Student: The target is heavy metal-associated isoprenylated plant protein 26, possibly just one domain of it: MSGKYCCMVMRLNIDCNGCCRKVRRILLNMKEIETHGIDKQHYRVSVCGRFRPSDVAIKMRKKMNRRVEILEILEFDSTNEQIEDRLVLVA

The starting minibinder is: SQRVAARFLFKVLGLIREFERVAREGRGLERRLRRIGRKLTREKRRAKRRTDDERFRKMQRIIRVFFMDTISNYDVDMALRIRRLLYRFL

This is the structural model for those sequences.
Amino acid sequence: MSGKYCCMVMRLNIDCNGCCRKVRRILLNMKEIETHGIDKQHYRVSVCGRFRPSDVAIKMRKKMNRRVEILEILEFDSTNEQIEDRLVLVA
Amino acid sequence: SQRVAARFLFKVLGLIREFERVAREGRGLERRLRRIGRKLTREKRRAKRRTDDERFRKMQRIIRVFFMDTISNYDVDMALRIRRLLYRFL
């Protein structure tokens, strides 16, 4: 099954620049994540791409060895989401 | 609806990428940032009228993280300048 396009926000402790760099490195190595943003000040990471939210959260928890909480999930139905290709094309 | 939510999200993410290009190029920065801010305000108004409040706030919370990341890539002077210009349009 192809992953549905979704965006989510995770909360995790990224209280230093080293932690922030590690999170960014981890996210850049996940092919299923098409774009990401990190708000270090508020301990939030947003990701968008084709993935199951739980899978990405579990990977992040394992690689960062710290609690990860999913705060938001926004999924797009693949049968109705022709706009997904346009986000990829903007780059 | 979900189609409206998808349109708003993709349009705003595209505007964030446009902002990054404008900042990298450095020419006409204030005028071009104002234009991006007006586009953001217009898309915000359209989505707010066409999406229920809960879904709209969820989209805002997702997008805010991307904005904060982008702003954090600039020095204090540039970040403050960007926030002042965009605050009036967000």

How does it sit?

Tutor: All structures and binding effects here are computed, not measured, and may be mistaken. Binder helix 3 lies across the target's strands. Its Ile62, Val65 and Phe66 pack against them, while its Arg61 and Asp69 form salt bridges with target Glu72 and Arg24, respectively. From helix 1, Ala6 and Leu9 meet target Phe76, and Phe10 meets target Tyr5 and Ile83.

Student: With that as the baseline, what does mutating the binder to Ala6Arg+Asp77Glu do?

Tutor: The pair is predicted to be neutral and is not kept. Arg6 retains alanine's contact with target Phe76 but approaches the similarly charged target Arg50. Binder position 77, in helix 4, has no lasting contact either way.

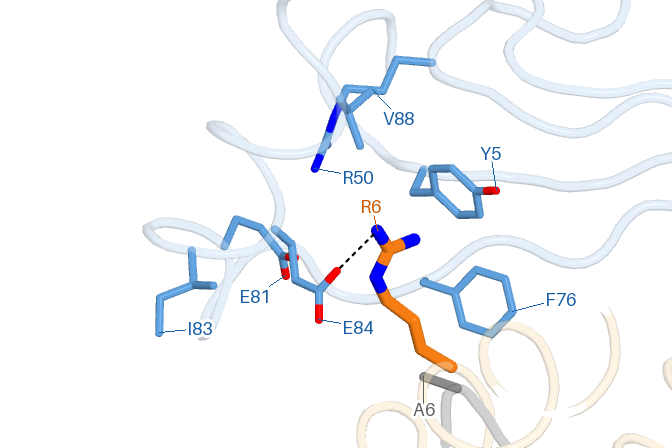
Ala6Arg near target Arg50 and Phe76, with the old side chain gray, the new one orange and target residues blue. These views use one predicted model apiece and draw its polar contacts as dashes; the text follows the consensus of the predictions, so the two can differ.

Student: What about Phe10Arg?

Tutor: That design is inferior by the score. The ring's packing on target Tyr5 and Ile83 is lost, and arginine finds no steady partner, suggesting that this pose benefits from nonpolar contact there.

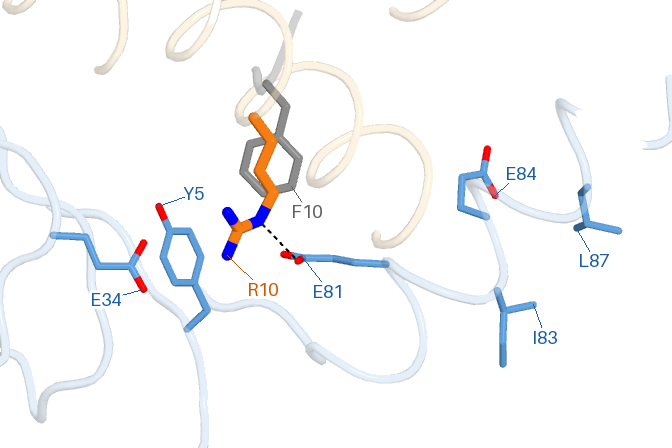
Phe10Arg with target Tyr5, Glu34 and Ile83.

Student: And Ile62Met?

Tutor: A weaker binder is expected. Methionine keeps isoleucine's contacts, including target Cys7, Val9 and Leu74, and reaches target Glu72 and Ile73, but binder Arg61 stops packing on Glu72. The longer chain may crowd its neighbor.

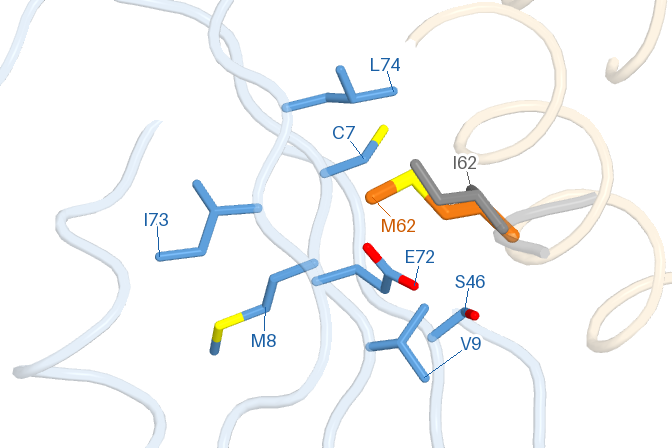
Ile62Met among target Cys7, Val9, Glu72 and Leu74.

Student: How does Lys58Ile fare?

Tutor: It is predicted to be strongly deleterious, with no reliable placement on the target. Lysine lies against target Glu72 and Leu74 and hydrogen-bonds to the target's Ile73 backbone, which an isoleucine side chain cannot do.

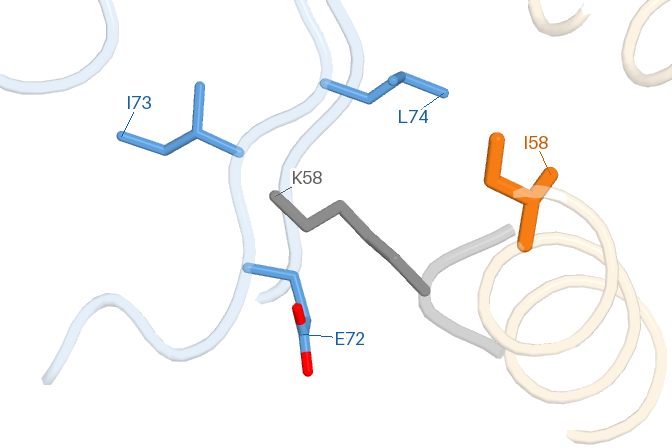
Lys58Ile laid onto the earlier pose, beside target Glu72, Ile73 and Leu74.

Student: Phe66Tyr+Asp69Ala?

Tutor: This is far inferior by the score, and its pose is uncertain. Alanine cannot reproduce aspartate's salt bridge to target Arg24 or hydrogen bond to the target's Ile38 backbone, while tyrosine adds a hydroxyl to a packed ring. Either could be responsible.

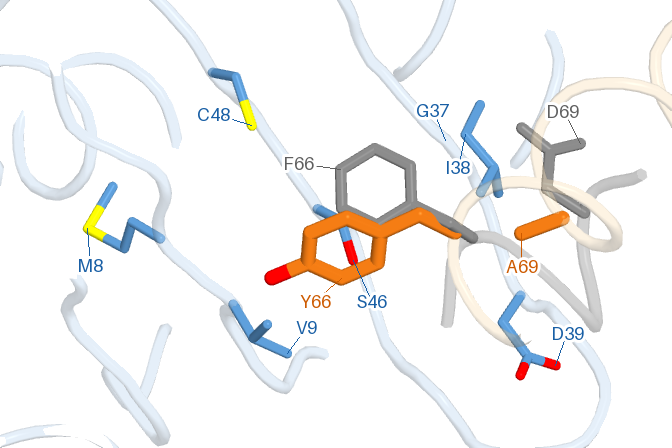
Phe66Tyr+Asp69Ala with target Gly37, Ile38 and Ser46.

Student: What happens with Ala6Trp+Phe10Val+Val65Leu+Met68Phe?

Tutor: Much weaker binding is expected, and no dependable pose emerges. Binder Val65 fits against target Gly37 and Ser46, and binder Met68 against target Asp39. Extra bulk may not fit there, though the helix 1 mutations could also matter.

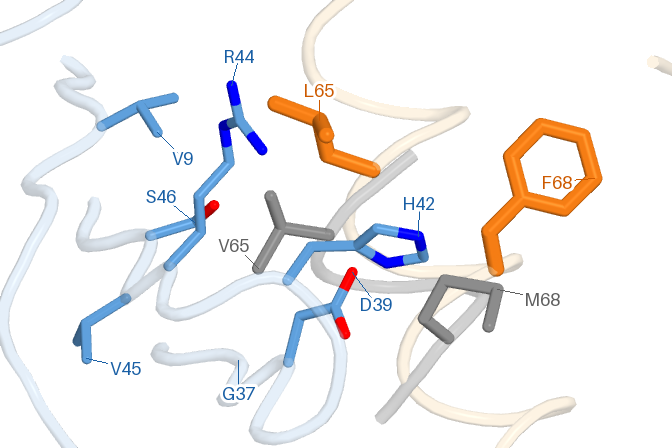
Val65Leu+Met68Phe near target Gly37, Asp39 and Arg44.

Student: And Gln2Arg+Phe10Trp+Ile62Trp+Val65Tyr?

Tutor: The set is predicted to be highly deleterious, leaving the placement unresolved. Binder Gln2 only grazes the target, whereas Ile62 and Val65 press against its strands. Large rings there plausibly clash, but no mutation is isolated.

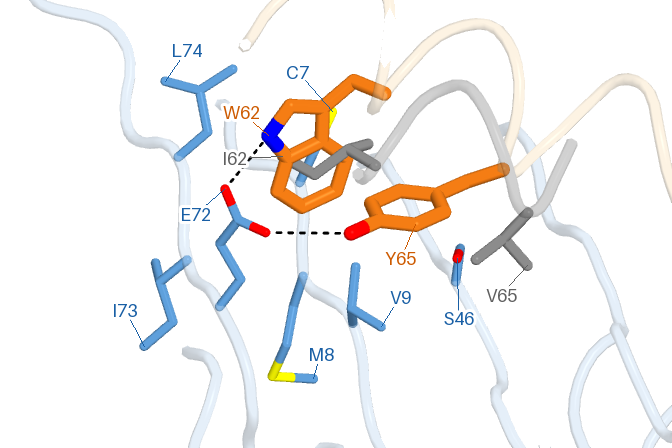
Ile62Trp+Val65Tyr with target Val9, Ser46 and Leu74.

Student: What of Phe10Arg+Arg57Lys+Phe66Gln+Leu86Ala?

Tutor: By the score, it is far inferior. Arg10 gains a salt bridge to target Glu34, and Gln66 hydrogen-bonds to target Thr35 and Ser46, but binder Lys58 and Ile62 lose their hydrogen bonds. The new polar contacts apparently do not compensate. Binder positions 57 and 86 have no steady target partners.

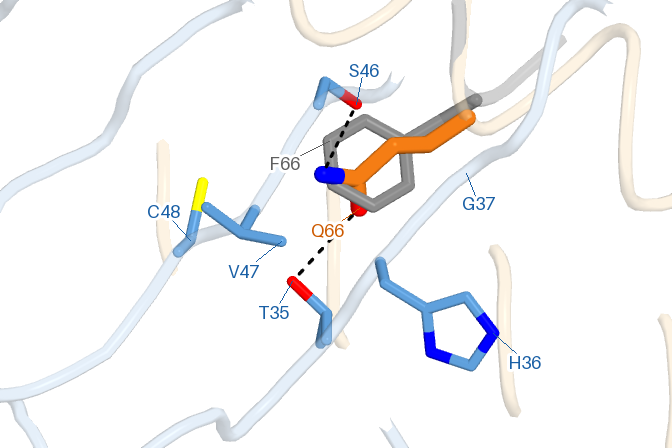
Phe66Gln beside target Thr35, His36 and Ser46.

Student: Ala6Arg+Phe66Gln+Ser72Ala+Arg84Gly?

Tutor: This is expected to be a much weaker binder. Gln66 bonds to target Ser46 but gives up most of the ring's packing, and Arg6 again approaches target Arg50. Binder positions 72 and 84 lack steady contacts, though glycine might loosen helix 4.

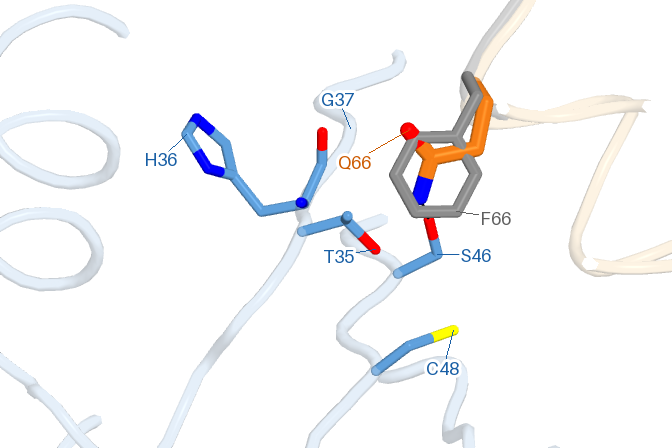
Phe66Gln with target His36, Ser46 and Cys48.

Student: What about just Phe10Arg+Phe66Gln?

Tutor: The pair is predicted to be deleterious. The pose shifts: Arg10 pairs with target Glu34 but nears target Arg50, Gln66 bonds to target Thr35 and Ser46, and binder Lys58 loses its contacts. The setback is smaller than with Arg57Lys+Leu86Ala included, so positions outside the interface may matter too.

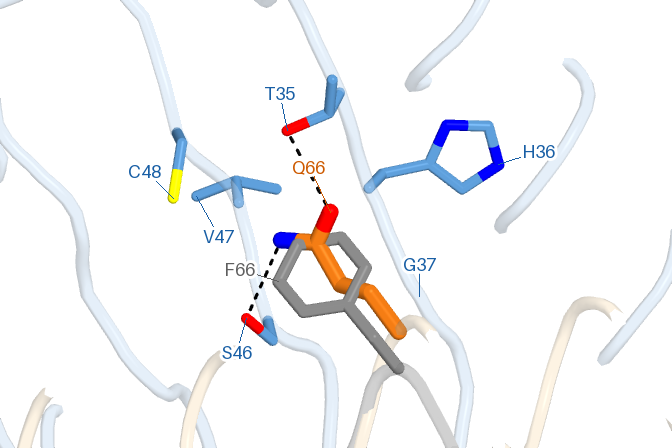
Phe66Gln near target Thr35, Gly37 and Ser46.

Student: And Leu9Ser+Phe10Gln+Leu13Trp+Arg61Tyr?

Tutor: It is far inferior by the score, without a trustworthy pose. Possible causes are polar replacements for helix 1's hydrophobic contacts, added bulk at binder position 13, and removal of the charge that pairs with target Glu72.

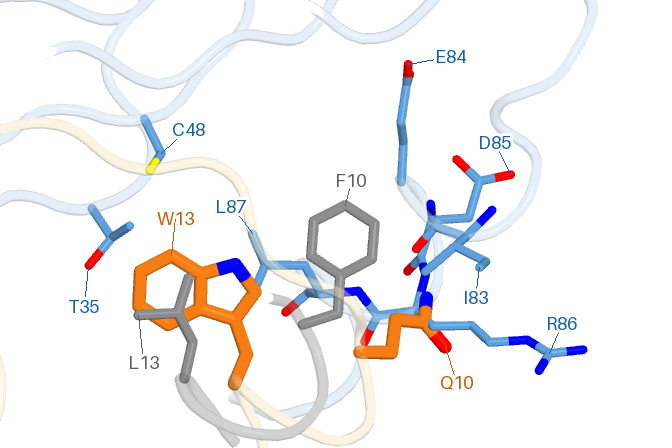
Phe10Gln+Leu13Trp laid onto the earlier pose, near target Cys48, Ile83 and Leu87.

Student: How about Leu9Tyr?

Tutor: Weaker binding is expected. Tyrosine keeps leucine's contacts with target Cys7 and Phe76 and adds target Cys48, so the contacts do not explain the decline.

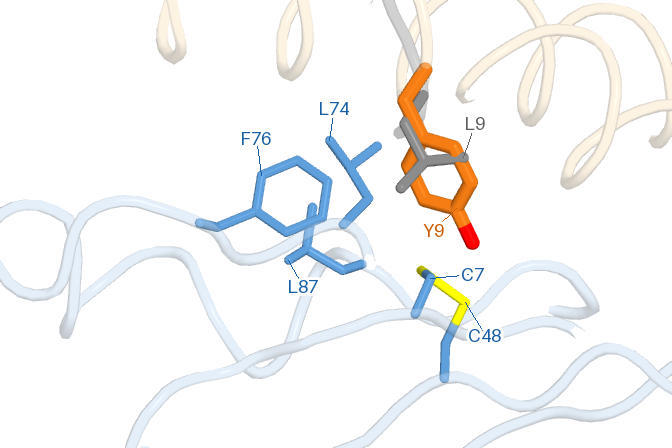
Leu9Tyr with target Cys7, Cys48 and Phe76.

Student: Met59Ile+Phe66Met?

Tutor: This design is superior by the score and becomes the baseline. Ile59 still touches target Leu74. Met66 keeps target Thr35, His36 and Ser46 as partners, though not Gly37 or Cys48. A flexible nonpolar chain may fit better there, but either mutation could supply the gain.

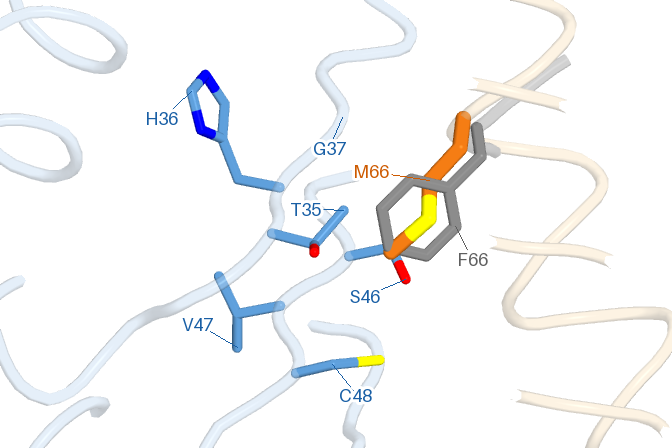
Phe66Met beside target Thr35, His36 and Ser46.

Student: What does Phe56Val do?

Tutor: It is predicted to be beneficial and joins the baseline. Neither side chain steadily touches the target, so the effect is probably indirect. Binder Ala5, Lys58 and Val65 gain packing on target Phe76, Leu74 and Asp39, respectively, while binder Arg55 leaves Leu74.

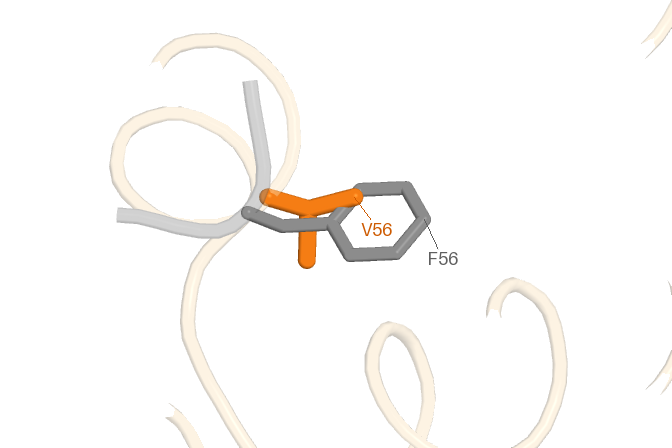
Phe56Val, with no target residue close enough to draw.

Student: And Tyr87Arg?

Tutor: It is about level by the score, so the baseline stands. This helix 4 position has no lasting target contact before or after, although binder Ala5 and Arg17 lose contacts elsewhere.

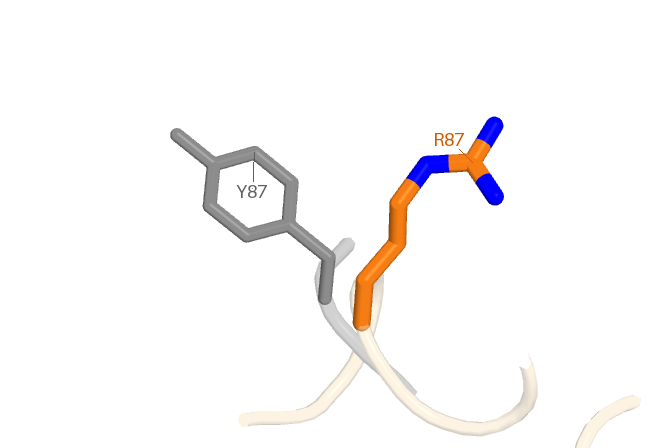
Tyr87Arg, with no target residue within drawing range.

Student: Gln2Leu+Phe10Asn+Lys58Phe+Asp69Gln?

Tutor: A far weaker binder is expected, with no convincing placement. Gln69 lacks the charge for target Arg24, Phe58 lacks lysine's hydrogen-bonding group, and Asn10 lacks the ring that meets target Tyr5. Their effects cannot be separated from one another or from Leu2's.

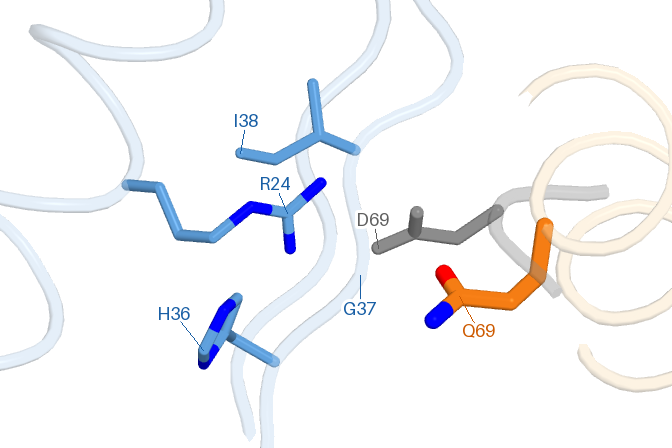
Asp69Gln laid onto the earlier pose, near target Arg24 and Ile38.

Student: What about Met66Gln alone?

Tutor: It is predicted to be deleterious. Glutamine hydrogen-bonds to target Thr35 and Ser46, where methionine packs. The side chains are similar in size, suggesting that those bonds do not repay the cost of taking an amide out of water.

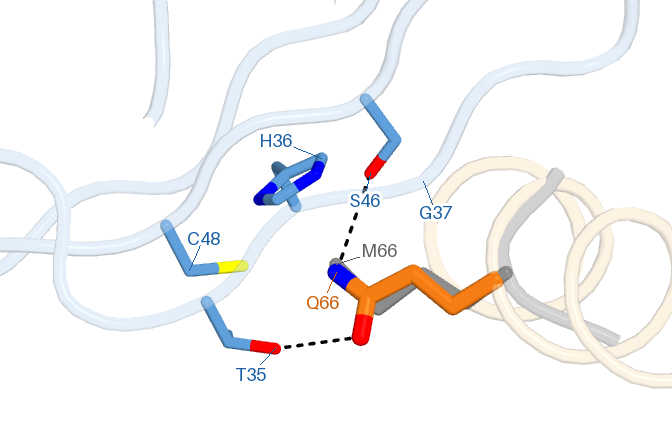
Met66Gln with target Thr35, His36 and Ser46.

Student: And Phe10Arg+Met66Gln?

Tutor: That is inferior to the baseline by the score. Gln66 makes the same polar trade, and Arg10 forfeits packing on target Tyr5, Ile83 and Leu87.

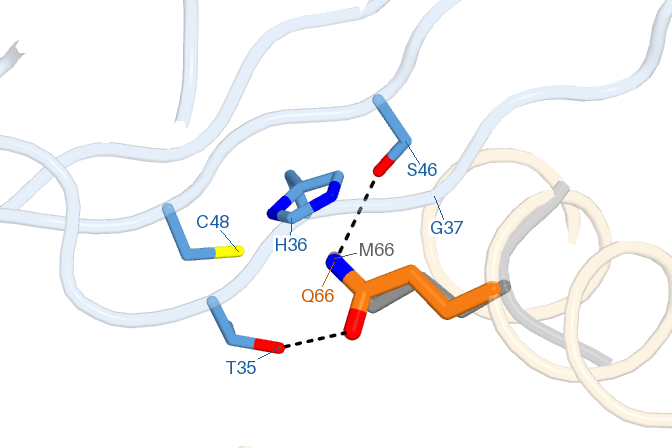
Met66Gln near target Thr35, Gly37 and Ser46.

Student: How does Phe10Arg+Asp52Arg+Gln60Met+Ile82Leu fare?

Tutor: It is expected to be a stronger binder and becomes the baseline. The pose is different, and Leu82 in helix 4 touches target Thr35, where isoleucine had no steady contact. Arg10, Met60 and loop residue Arg52 have no lasting target partners. The new arrangement may make Phe10 dispensable, but no single mutation can be credited.

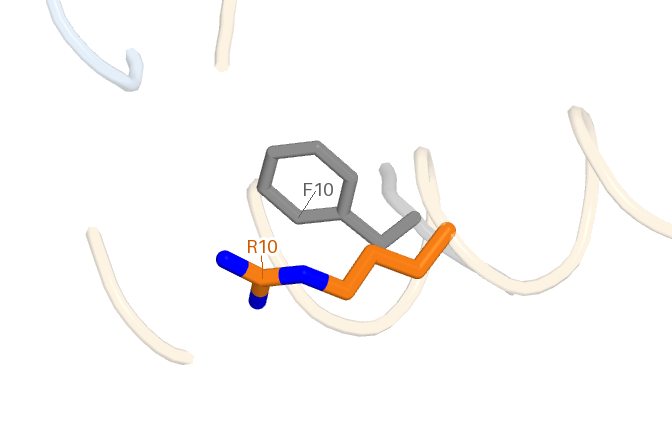
Phe10Arg with the old binder laid onto the new pose and no target residue close enough to draw.

Student: Which design is best overall?

Tutor: The one carrying Phe10Arg+Asp52Arg+Phe56Val+Met59Ile+Gln60Met+Phe66Met+Ile82Leu is far superior to the start by the score, with a confidently predicted interface: SQRVAARFLRKVLGLIREFERVAREGRGLERRLRRIGRKLTREKRRAKRRTRDERVRKIMRIIRVMFMDTISNYDVDMALRLRRLLYRFL

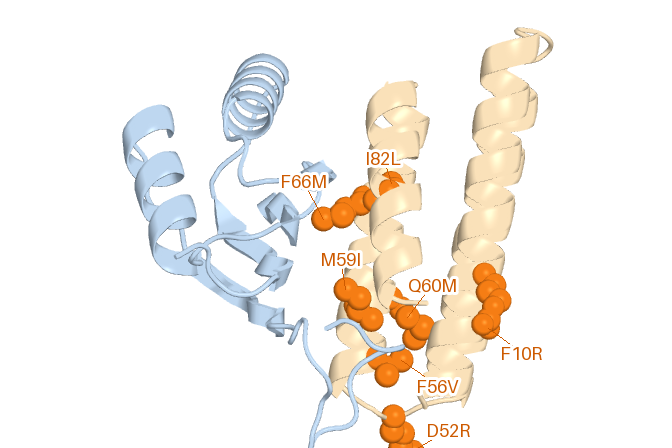
The final complex, with the target pale blue, the binder pale orange and side chains that differ from the start as orange spheres.

Student: What does this target want from a binder?

Tutor: The predictions favor moderately sized nonpolar side chains along binder helix 3: Ile59 on target Leu74, Ile62 on target Val9, Val65 on target Gly37, and Met66 across target Thr35, Ser46 and Cys48. Complementary charges flank them, binder Arg61 for target Glu72 and binder Asp69 for target Arg24, with lysine favored at binder position 58.

In the final pose, helix 4 adds hydrophobic packing from Met78, Leu82 and Leu85 around target Thr35, and from Phe89 on target Phe76. Its Arg81 and Arg88 engage target Glu34.

The predictions disfavor glutamine at binder position 66 despite its hydrogen bonds and, in the starting pose, Ile62Met, Lys58Ile, Leu9Tyr and Phe10Arg alone. Enlarging binder Val65 or removing the charge at 61 or 69 also looks unfavorable, though that evidence comes only from combined mutations.